# Fitting an antibody to a charged helical surface

A binder that covers charged side chains must make up for the water it strips from them, while also fitting closely against any hydrocarbon nearby. This site on 4a-hydroxytetrahydrobiopterin dehydratase, from a Marinimicrobia bacterium, posed both problems: its largely helical surface mixed acids and lysines with leucine, valine and alanine. All structures and effects described here came from computer prediction, not measurement.

Target sequence: MDCLCIGYSNNLAFLMFKDLDNWEYENNAISRTFEFSSYLSGVSFLTKVASLADELNHHPDMTLSWCKVHIVLTTHDSGDVTDKDVALAKLCDQHFKD

Starting antibody Fv: VH: EVQLQESGPSLVKPSQTLSLTCSVTGDSNTKERLSWIRKFPGNKLEYMGYIKYSGGTKYHPSLKSRISITRDTSKNQYYLQLNSVTTEDTATYYCARDDGDYWGQGTSVTVSS VL: DIVLTQSPATLSVTPGDSVSLSCRASQSADHLLHWYQQKSHESPRLLIKYADFLNSGIPSRFSGSGSGTDFTLSINSVETEDFGMYFCQQLLKSPSTFGGGTKLEIK

Predicted complex (target, then binder):
């Protein structure tokens, strides 16, 4: 069953980081919720992100919900967002547009 | 401070196995993967492969039949084994961590009769 | 494989000049491109991560830009210690690949 809850993403809270307009910075992490027209599209996206994360050796927290994937990025050793988090966030955005 | 040091023979005969060691010091706790990179005469760099902290490996396709990367966690050492070498394997061999942030000094290996 | 073509092969400059080094990818590397410096008898030194992040301990005269297939390393006011080889590396697609290098030498 395809999800028909395709909403135009409203502008999430402005992020401090260049090129991450759809990510929210809070509690020393960045996060974004990605919305899909079907549950399995979300699974496919999550699987692609997981593969990219593993190749980068930097793994986000990801939550799969009905037609949504929520991704949280932080670098625990640094206690805040680093270049690794920003790099993976940009990849998530790129592969979502695809 | 993290330091990496390559060691092994500087001369290996064709058809033999090249075996190198990377010793890591100053790295107290990290899930960093370790890579082997070689630099041929003429300054061409080749990424040979890596080993994850978990022991999983990934190799350059052209080397996959001849290469083995392993580690000894108790000694914090990593090993490169390259089988059936030819003169085309003559290069300076590096180990590196942190996506290129830490490199060893390199060890020069010549494959010659 | 993603082929990285660096240009120029050699760049002759006088200390104080500002320069730009090019790395062009045969297919998109997104922003997953590192820049290294390698001086004679030294190991590579990571300068720029992920196209435009200055690595810790690298002088601010170095900067990186670009994404996709076209990347630039810029050195503002070259110093005598900057002469040597510069390599780009893509990390998006296995196998990871390096460019052929640019030699920065004194004019």
């Amino acid at each position: 069953m395809d999800c028909l809850c395709i909403g135009y993403s409203n502008n999430l809270a402005f992020l401090m980081f260049k090129d991450l307009d759809n990510w929210e910075y809070e509690n020393n992490a960045i996060s974004r919720t990605f919305e899909f027209s079907s549950y399995l599209s979300g699974v496919s996206f999550l699987t692609k992100v997981a593969s990219l994360a593993d190749e980068l050796n930097h793994h986000p927290d990801m939550t799969l919900s009905w037609c949504k994937v929520h991704i949280v990025l932080t670098t625990h050793d640094s206690g805040d967002v680093t270049d690794k988090d920003v790099a993976l966030a940009k990849l998530c955005d790129q592969h979502f547009k695809d | 401070e993290v330091q990496l040091q390559e060691s092994g023979p500087s001369l290996v005969k064709p058809s033999q196995t090249l075996s190198l060691t990377c010793s890591v010091t100053g790295d107290s706790n990290t899930k960093e993967r370790l890579s082997w990179i070689r630099k041929f005469p003429g300054n061409k760099l080749e990424y040979m492969g890596y080993i994850k902290y978990s022991g999983g490996t990934k190799y350059h396709p052209s080397l996959k039949s001849r290469i083995s990367i392993t580690r000894d966690t108790s000694k914090n050492q990593y090993y490169l084994q390259l089988n059936s070498v030819t003169t085309e394997d003559t290069a300076t061999y590096y180990c590196a961590r942190d996506d290129g942030d830490y490199w060893g000094q390199g060890t020069s290996v010549t494959v010659s009769s | 494989d993603i082929v990285l073509t660096q240009s120029p092969a050699t760049l002759s400059v006088t200390p104080g000049d500002s320069v730009s080094l090019s790395c062009r990818a045969s297919q998109s590397a997104d922003h997953l491109l590192h820049w290294y410096q390698q001086k004679s008898h030294e190991s590579p030194r990571l300068l720029i991560k992920y196209a435009d992040f200055l690595n810790s301990g690298i002088p601010s005269r170095f900067s990186g830009s670009g994404s996709g297939t076209d990347f630039t390393l810029s050195i503002n006011s070259v110093e005598t210690e900057d002469f040597g080889m510069y390599f780009c590396q893509q990390l998006l697609k296995s196998p990871s690949t390096f460019g052929g290098g640019t030699k920065l030498e004194i004019k």

Numbering runs sequentially along each chain, not by an antibody convention. Each mutant was made from, and compared with, the best design so far, called the incumbent.

## 1. Light-chain Y50Q

According to the prediction, light-chain Y50Q made the binder far worse at holding the target. Tyr50, in CDR-L2, had rested against the target's Asp83 and Ala87, whereas the glutamine mutant could not be placed reliably. A flexible amide was probably a poor substitute for a broad ring, and tyrosine stayed.

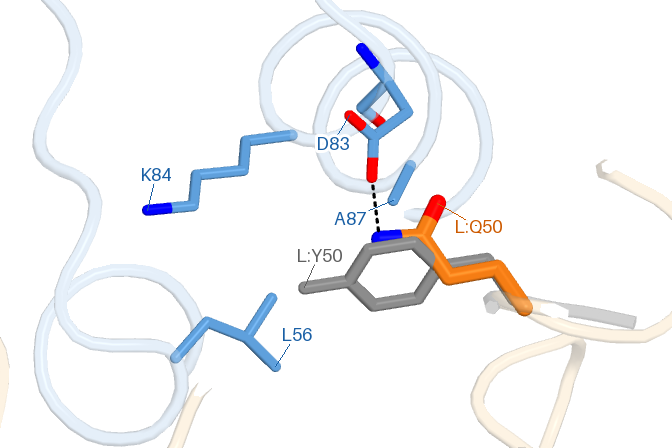
Light-chain Y50Q near target Leu56, Asp83, Lys84 and Ala87, with the old side chain gray, the new one orange and target residues blue. Here and below, any dashes link polar atoms that lie close in one sampled model; the text follows the consensus of the predictions, so the two can differ.

## 2. Heavy-chain K31D

With heavy-chain K31D, the binder was expected to bind much as before. This CDR-H1 residue hydrogen-bonded to target Asn57 through its backbone, so the bond survived the charge reversal. Asp31 lay near the like-charged target Asp77, and light-chain Tyr50 gained contact with target Lys84, with no evident net effect. Lysine was kept.

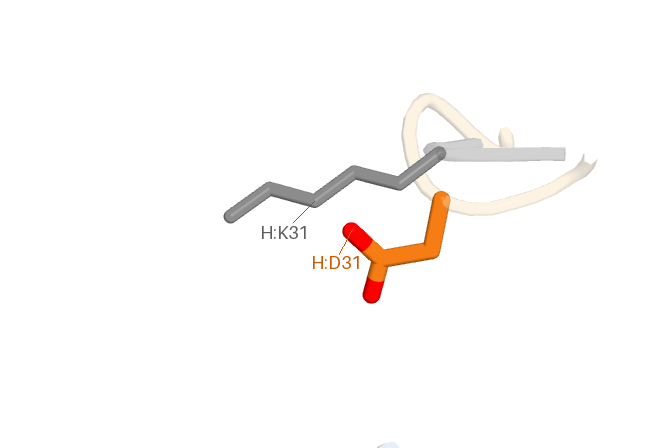
Heavy-chain K31D, with no target residue close enough to be drawn.

## 3. Heavy-chain E32R

For heavy-chain E32R, the computed verdict was essentially no change. Glu32, in CDR-H1, had only grazed target Asn57 and Lys84, and arginine put a positive charge near that lysine. New contacts may have offset the repulsion: heavy-chain Asn29 hydrogen-bonded to target Asp77, and light-chain Tyr50 reached Lys84. The mutation was not adopted.

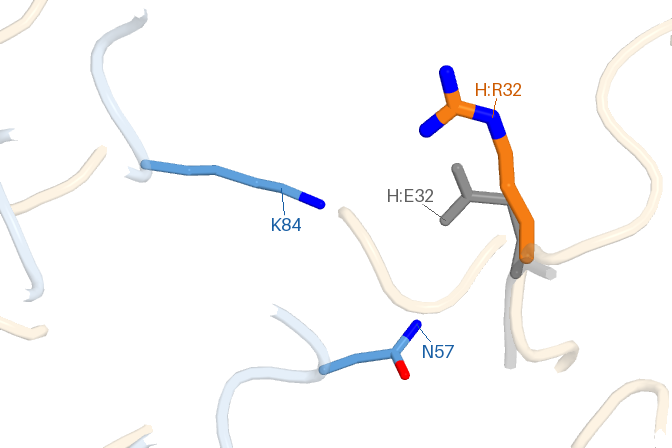
Heavy-chain E32R beside target Asn57 and Lys84.

## 4. Heavy-chain R33P

Predicted affinity decreased following heavy-chain R33P. Arg33, also in CDR-H1, had lain against target Asn57 and hydrogen-bonded to the backbone of Glu55. Proline preserved the Asn57 contact but had no donor to offer, which plausibly explained the loss. Arginine remained.

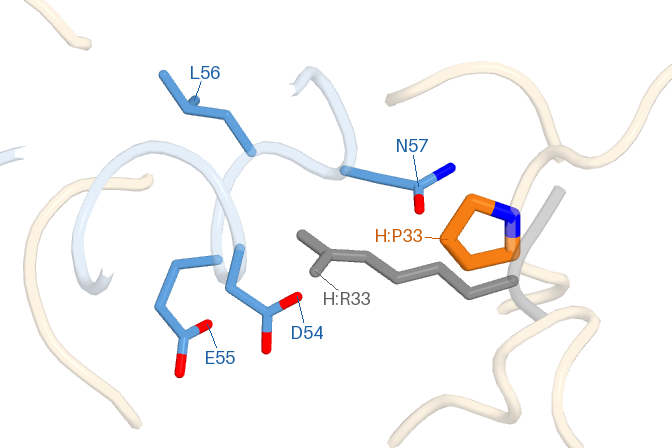
Heavy-chain R33P with target Asp54, Glu55, Leu56 and Asn57.

## 5. Light-chain D30N/F53Y

Modelled binding by the light-chain D30N/F53Y mutant trailed that of the incumbent. In CDR-L1, Asn30 touched target Leu91 as aspartate had; in CDR-L2, Tyr53 met target Asp83 and Val86 as phenylalanine had. These contacts did not explain the decline, and neither mutation could be blamed individually. Both were discarded.

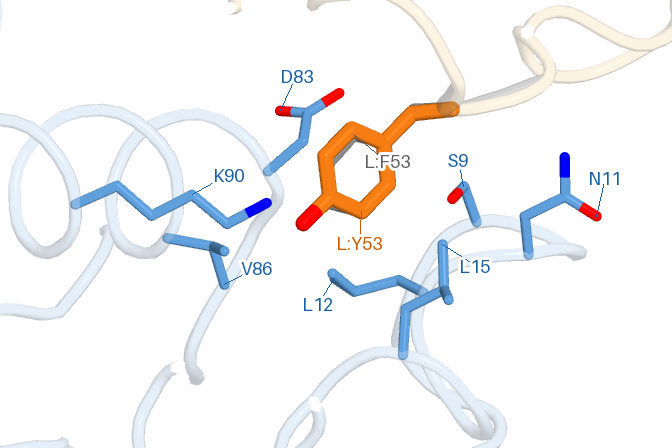
Light-chain F53Y, with the old binder laid onto the new pose, among target residues including Leu12, Leu15, Asp83, Val86 and Lys90.

## 6. Light-chain H31L/Y50D

The prediction was that light-chain H31L/Y50D left the binder with a far poorer hold, and no dependable arrangement of the complex emerged. His31, in CDR-L1, had hydrogen-bonded to the backbone of target Ala87 and nestled against Ala87, Lys90 and Leu91. Leucine's side chain could not form that bond, while Asp50 replaced a ring with an acid where target Asp83 had been a neighbor. Either change could have been responsible, and neither was kept.

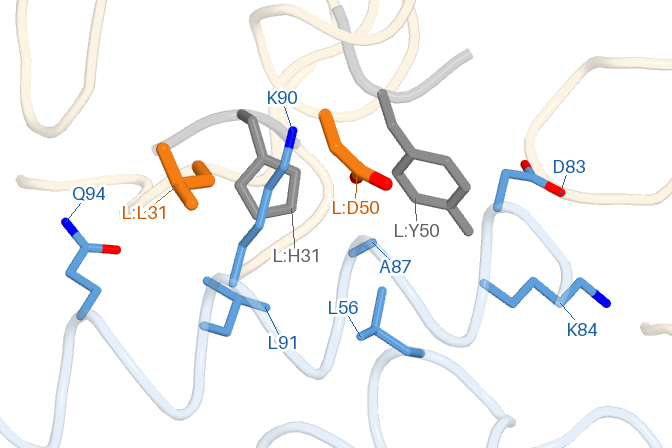
Light-chain H31L/Y50D with target residues including Asp83, Ala87, Lys90 and Leu91.

## 7. Light-chain D30E

With light-chain D30E, the binder was predicted to bind more avidly. Asp30 had touched only target Leu91. Glutamate, one methylene longer, also reached Gln94 and His95 and hydrogen-bonded to the histidine, while light-chain Phe53 gained contact with target Met16. Since the charge was unchanged, the extra reach was the likely benefit. This mutant became the incumbent.

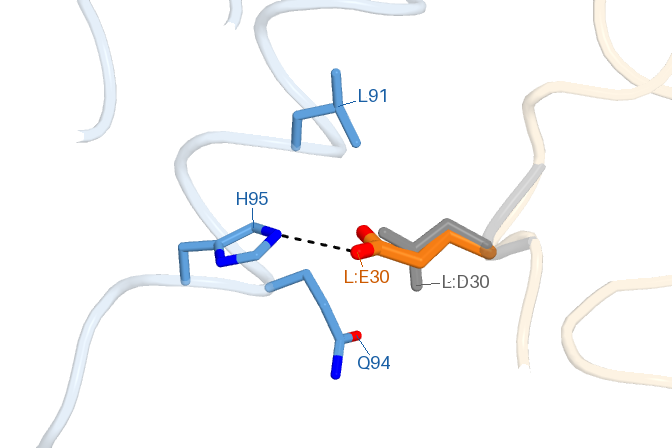
Light-chain D30E alongside target Leu91, Gln94 and His95.

## 8. Light-chain Y50P

When light-chain Y50P was introduced, the computed verdict was severe impairment. Where tyrosine had covered target Asp83 and Ala87, proline merely brushed Ala87. Its small ring presumably could not fill the space, and it may also have distorted the loop. The mutation was rejected.

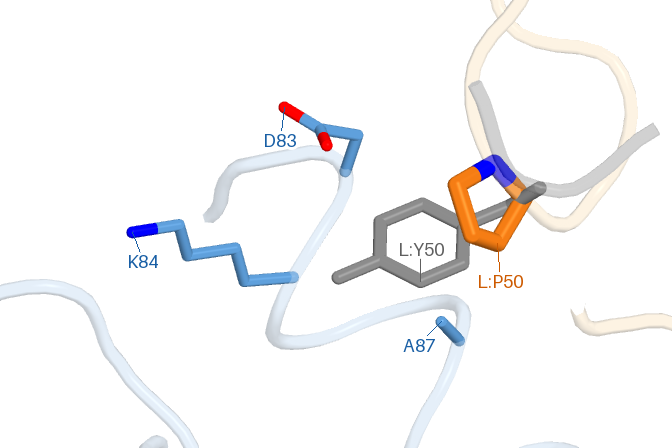
Light-chain Y50P opposite target Asp83, Lys84 and Ala87.

## 9. Heavy-chain L34W/light-chain Y50F

Predicted affinity increased following heavy-chain L34W/light-chain Y50F. Phe50 kept tyrosine's contacts with target Asp83 and Ala87 and added Leu56 and Lys84, although a salt bridge between heavy-chain Glu32 and Lys84 was lost. Heavy-chain position 34 had no consistent target contact as either leucine or tryptophan.

Shedding the hydroxyl may have let the ring settle against more hydrocarbon, but an indirect effect of Trp34 could not be excluded. Both mutations entered the incumbent.

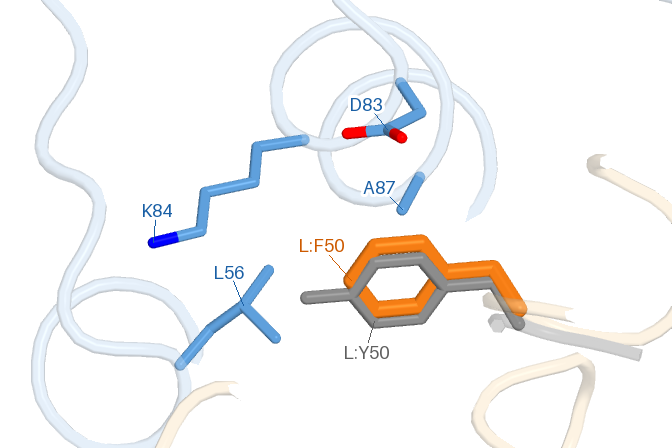
Light-chain Y50F with target Leu56, Asp83, Lys84 and Ala87.

## 10. Heavy-chain R33H

The heavy-chain R33H mutant fell behind the incumbent in modelled binding. Arg33 by now hydrogen-bonded to the backbones of both target Asp54 and Glu55; histidine, probably too short for this, retained only the Asn57 contact. Heavy-chain Tyr50 gained a hydrogen bond to Glu55, but light-chain Glu30 lost touch with target Leu91. Arginine was retained.

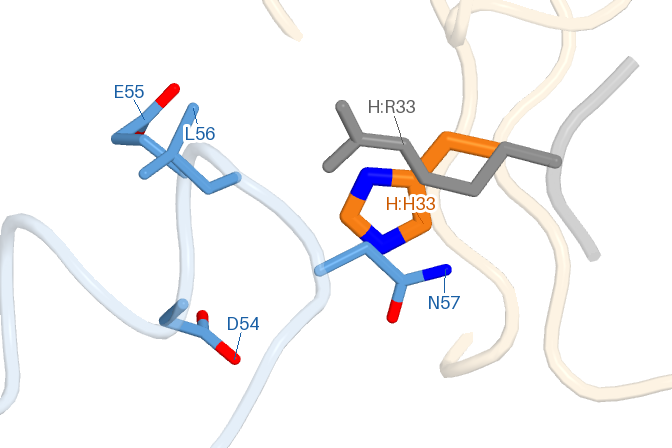
Heavy-chain R33H next to target Asp54, Glu55, Leu56 and Asn57.

## 11. Heavy-chain K31R

According to the prediction, heavy-chain K31R made the binder no better or worse at holding the target. The backbone bond to target Asn57 persisted, and arginine added a hydrogen bond to target His59. An exposed bond often gains little because water is an equally good partner, which may have applied here. Lysine stayed.

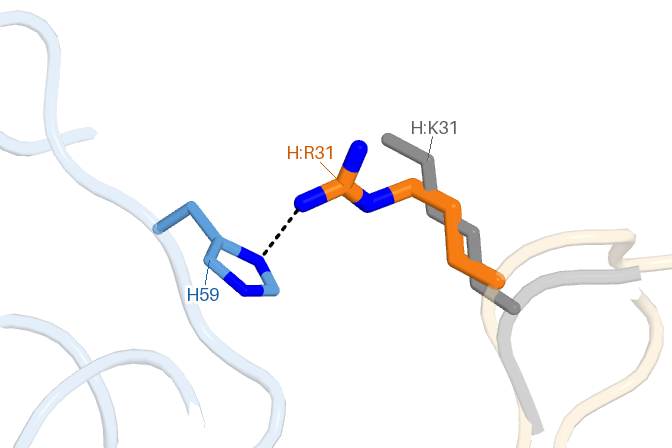
Heavy-chain K31R near target His59.

## 12. Light-chain S94G

With light-chain S94G, the binder was expected to bind about as well as before. Serine and glycine alike only skimmed target Glu55, suggesting that this CDR-L3 side chain contributed little. Light-chain Phe53 lost contact with target Val86 at no apparent cost. The incumbent stood.

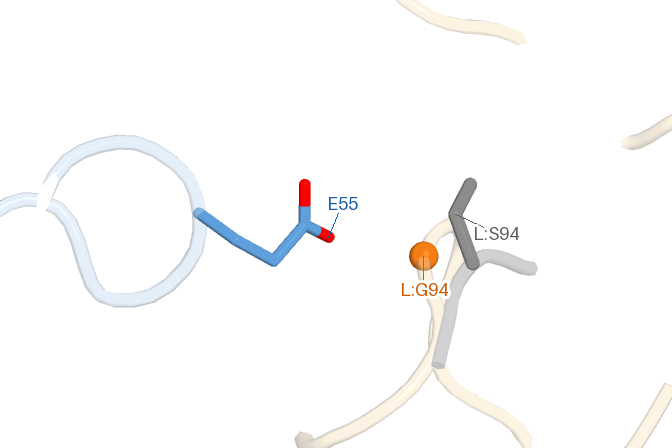
Light-chain S94G near target Glu55.

## 13. Light-chain L32E

For light-chain L32E, the computed verdict was impairment. Leu32, in CDR-L1, had sat against target Leu56 and Leu91, but glutamate touched only Leu91. Neighboring light-chain His31 also lost its hydrogen bond to the Ala87 backbone and its contacts with Ala87 and Leu91. A carboxylate was probably costly to bury between leucines, and the mutation was dropped.

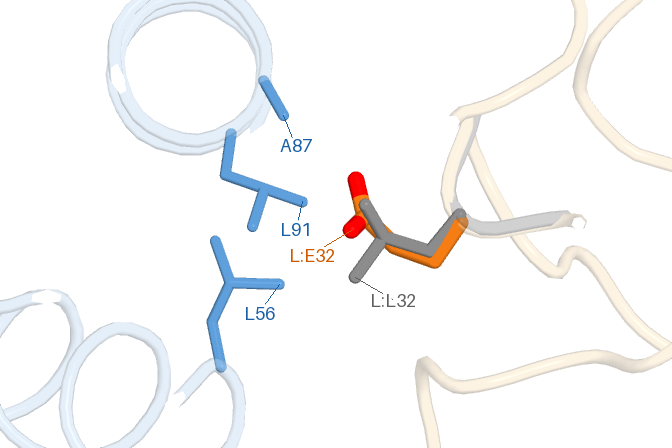
Light-chain L32E facing target Leu56, Ala87 and Leu91.

## 14. Light-chain L32I

Predicted affinity rose following light-chain L32I. Isoleucine touched the same target residues as leucine, Leu56 and Leu91, so the contacts alone did not explain the gain. It kept the patch nonpolar, and branching nearer the backbone may have given a closer fit. This mutant became the incumbent.

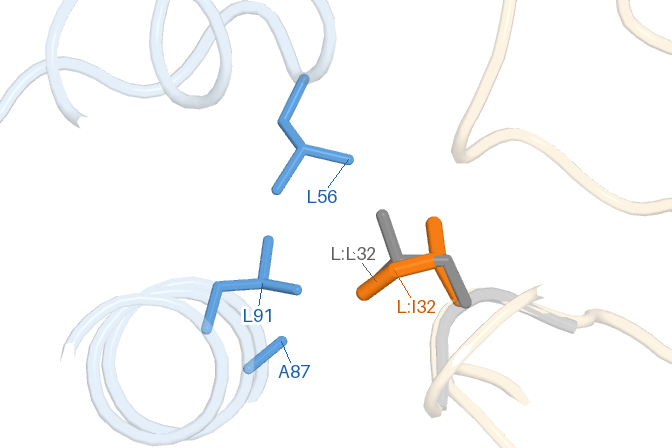
Light-chain L32I facing target Leu56, Ala87 and Leu91.

## 15. Heavy-chain R33Q

Modelled binding by the heavy-chain R33Q mutant was weaker than the incumbent's. Glutamine still met target Asn57 but made neither backbone bond, to Asp54 or to Glu55. As with proline and histidine, the loss suggested a need for arginine's long reach and multiple donors. Arg33 was kept.

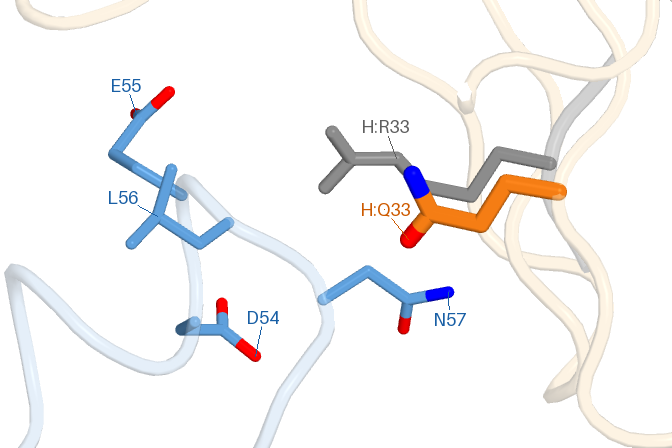
Heavy-chain R33Q with target Asp54, Glu55, Leu56 and Asn57.

## 16. Light-chain E30D

In the prediction, light-chain E30D loosened the binder's hold. Aspartate kept the Leu91 contact and even the hydrogen bond to target His95, but no longer lay snugly against that histidine. Light-chain Leu92 gained contact with target Leu91 without making up the difference. Glutamate's advantage therefore seemed to involve close fit beyond the hydrogen bond, and it stayed.

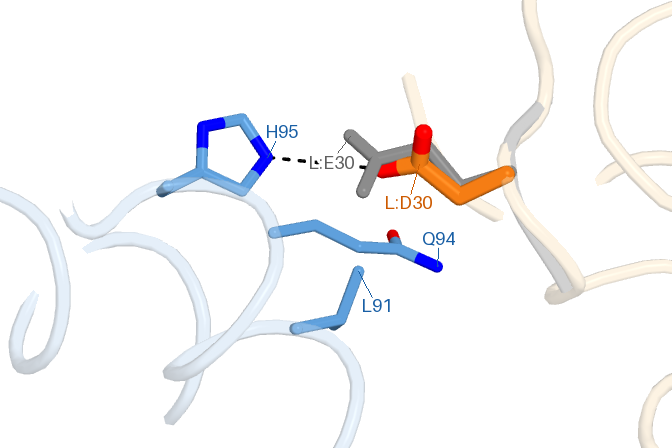
Light-chain E30D alongside target Leu91, Gln94 and His95.

## What this target wants from a binder

The best design was mutant 14, carrying heavy-chain L34W and light-chain D30E/L32I/Y50F. Its predicted binding far exceeded that of the starting antibody, and its interface was modelled with confidence.

Final sequence: VH: EVQLQESGPSLVKPSQTLSLTCSVTGDSNTKERWSWIRKFPGNKLEYMGYIKYSGGTKYHPSLKSRISITRDTSKNQYYLQLNSVTTEDTATYYCARDDGDYWGQGTSVTVSS VL: DIVLTQSPATLSVTPGDSVSLSCRASQSAEHILHWYQQKSHESPRLLIKFADFLNSGIPSRFSGSGSGTDFTLSINSVETEDFGMYFCQQLLKSPSTFGGGTKLEIK

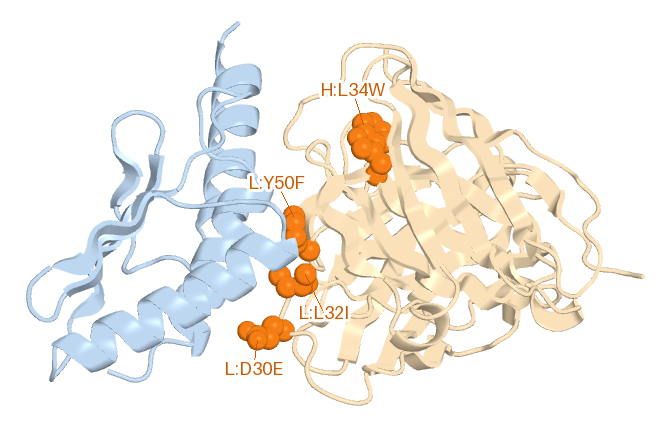
The whole final complex, with the target pale blue, the binder pale orange and side chains that differ from the start as orange spheres.

On the light chain, the predictions favored an aromatic ring at position 50, over target Asp83, Lys84 and Ala87; phenylalanine served best, though it was tested only together with heavy-chain Trp34. They favored a branched hydrocarbon at 32, preferably isoleucine, against target Leu56 and Leu91, and glutamate at 30 to lie along His95. On the heavy chain, they favored arginine at 33, bonding to the backbone of target Asp54 and Glu55.

Salt bridges joined heavy-chain Lys58 to target Glu55, light-chain Lys49 to Asp83 and light-chain Asp52 to Lys18, but these were never varied. Light-chain His31 and Phe53 also touched the target, but were never changed alone. Heavy-chain positions 31 and 32 and light-chain position 94 tolerated the substitutions tried, without predicted gain.

The predictions argued against giving up the aromatic ring at light-chain 50, placing an acid at light-chain 32, or shortening light-chain Glu30 or heavy-chain Arg33.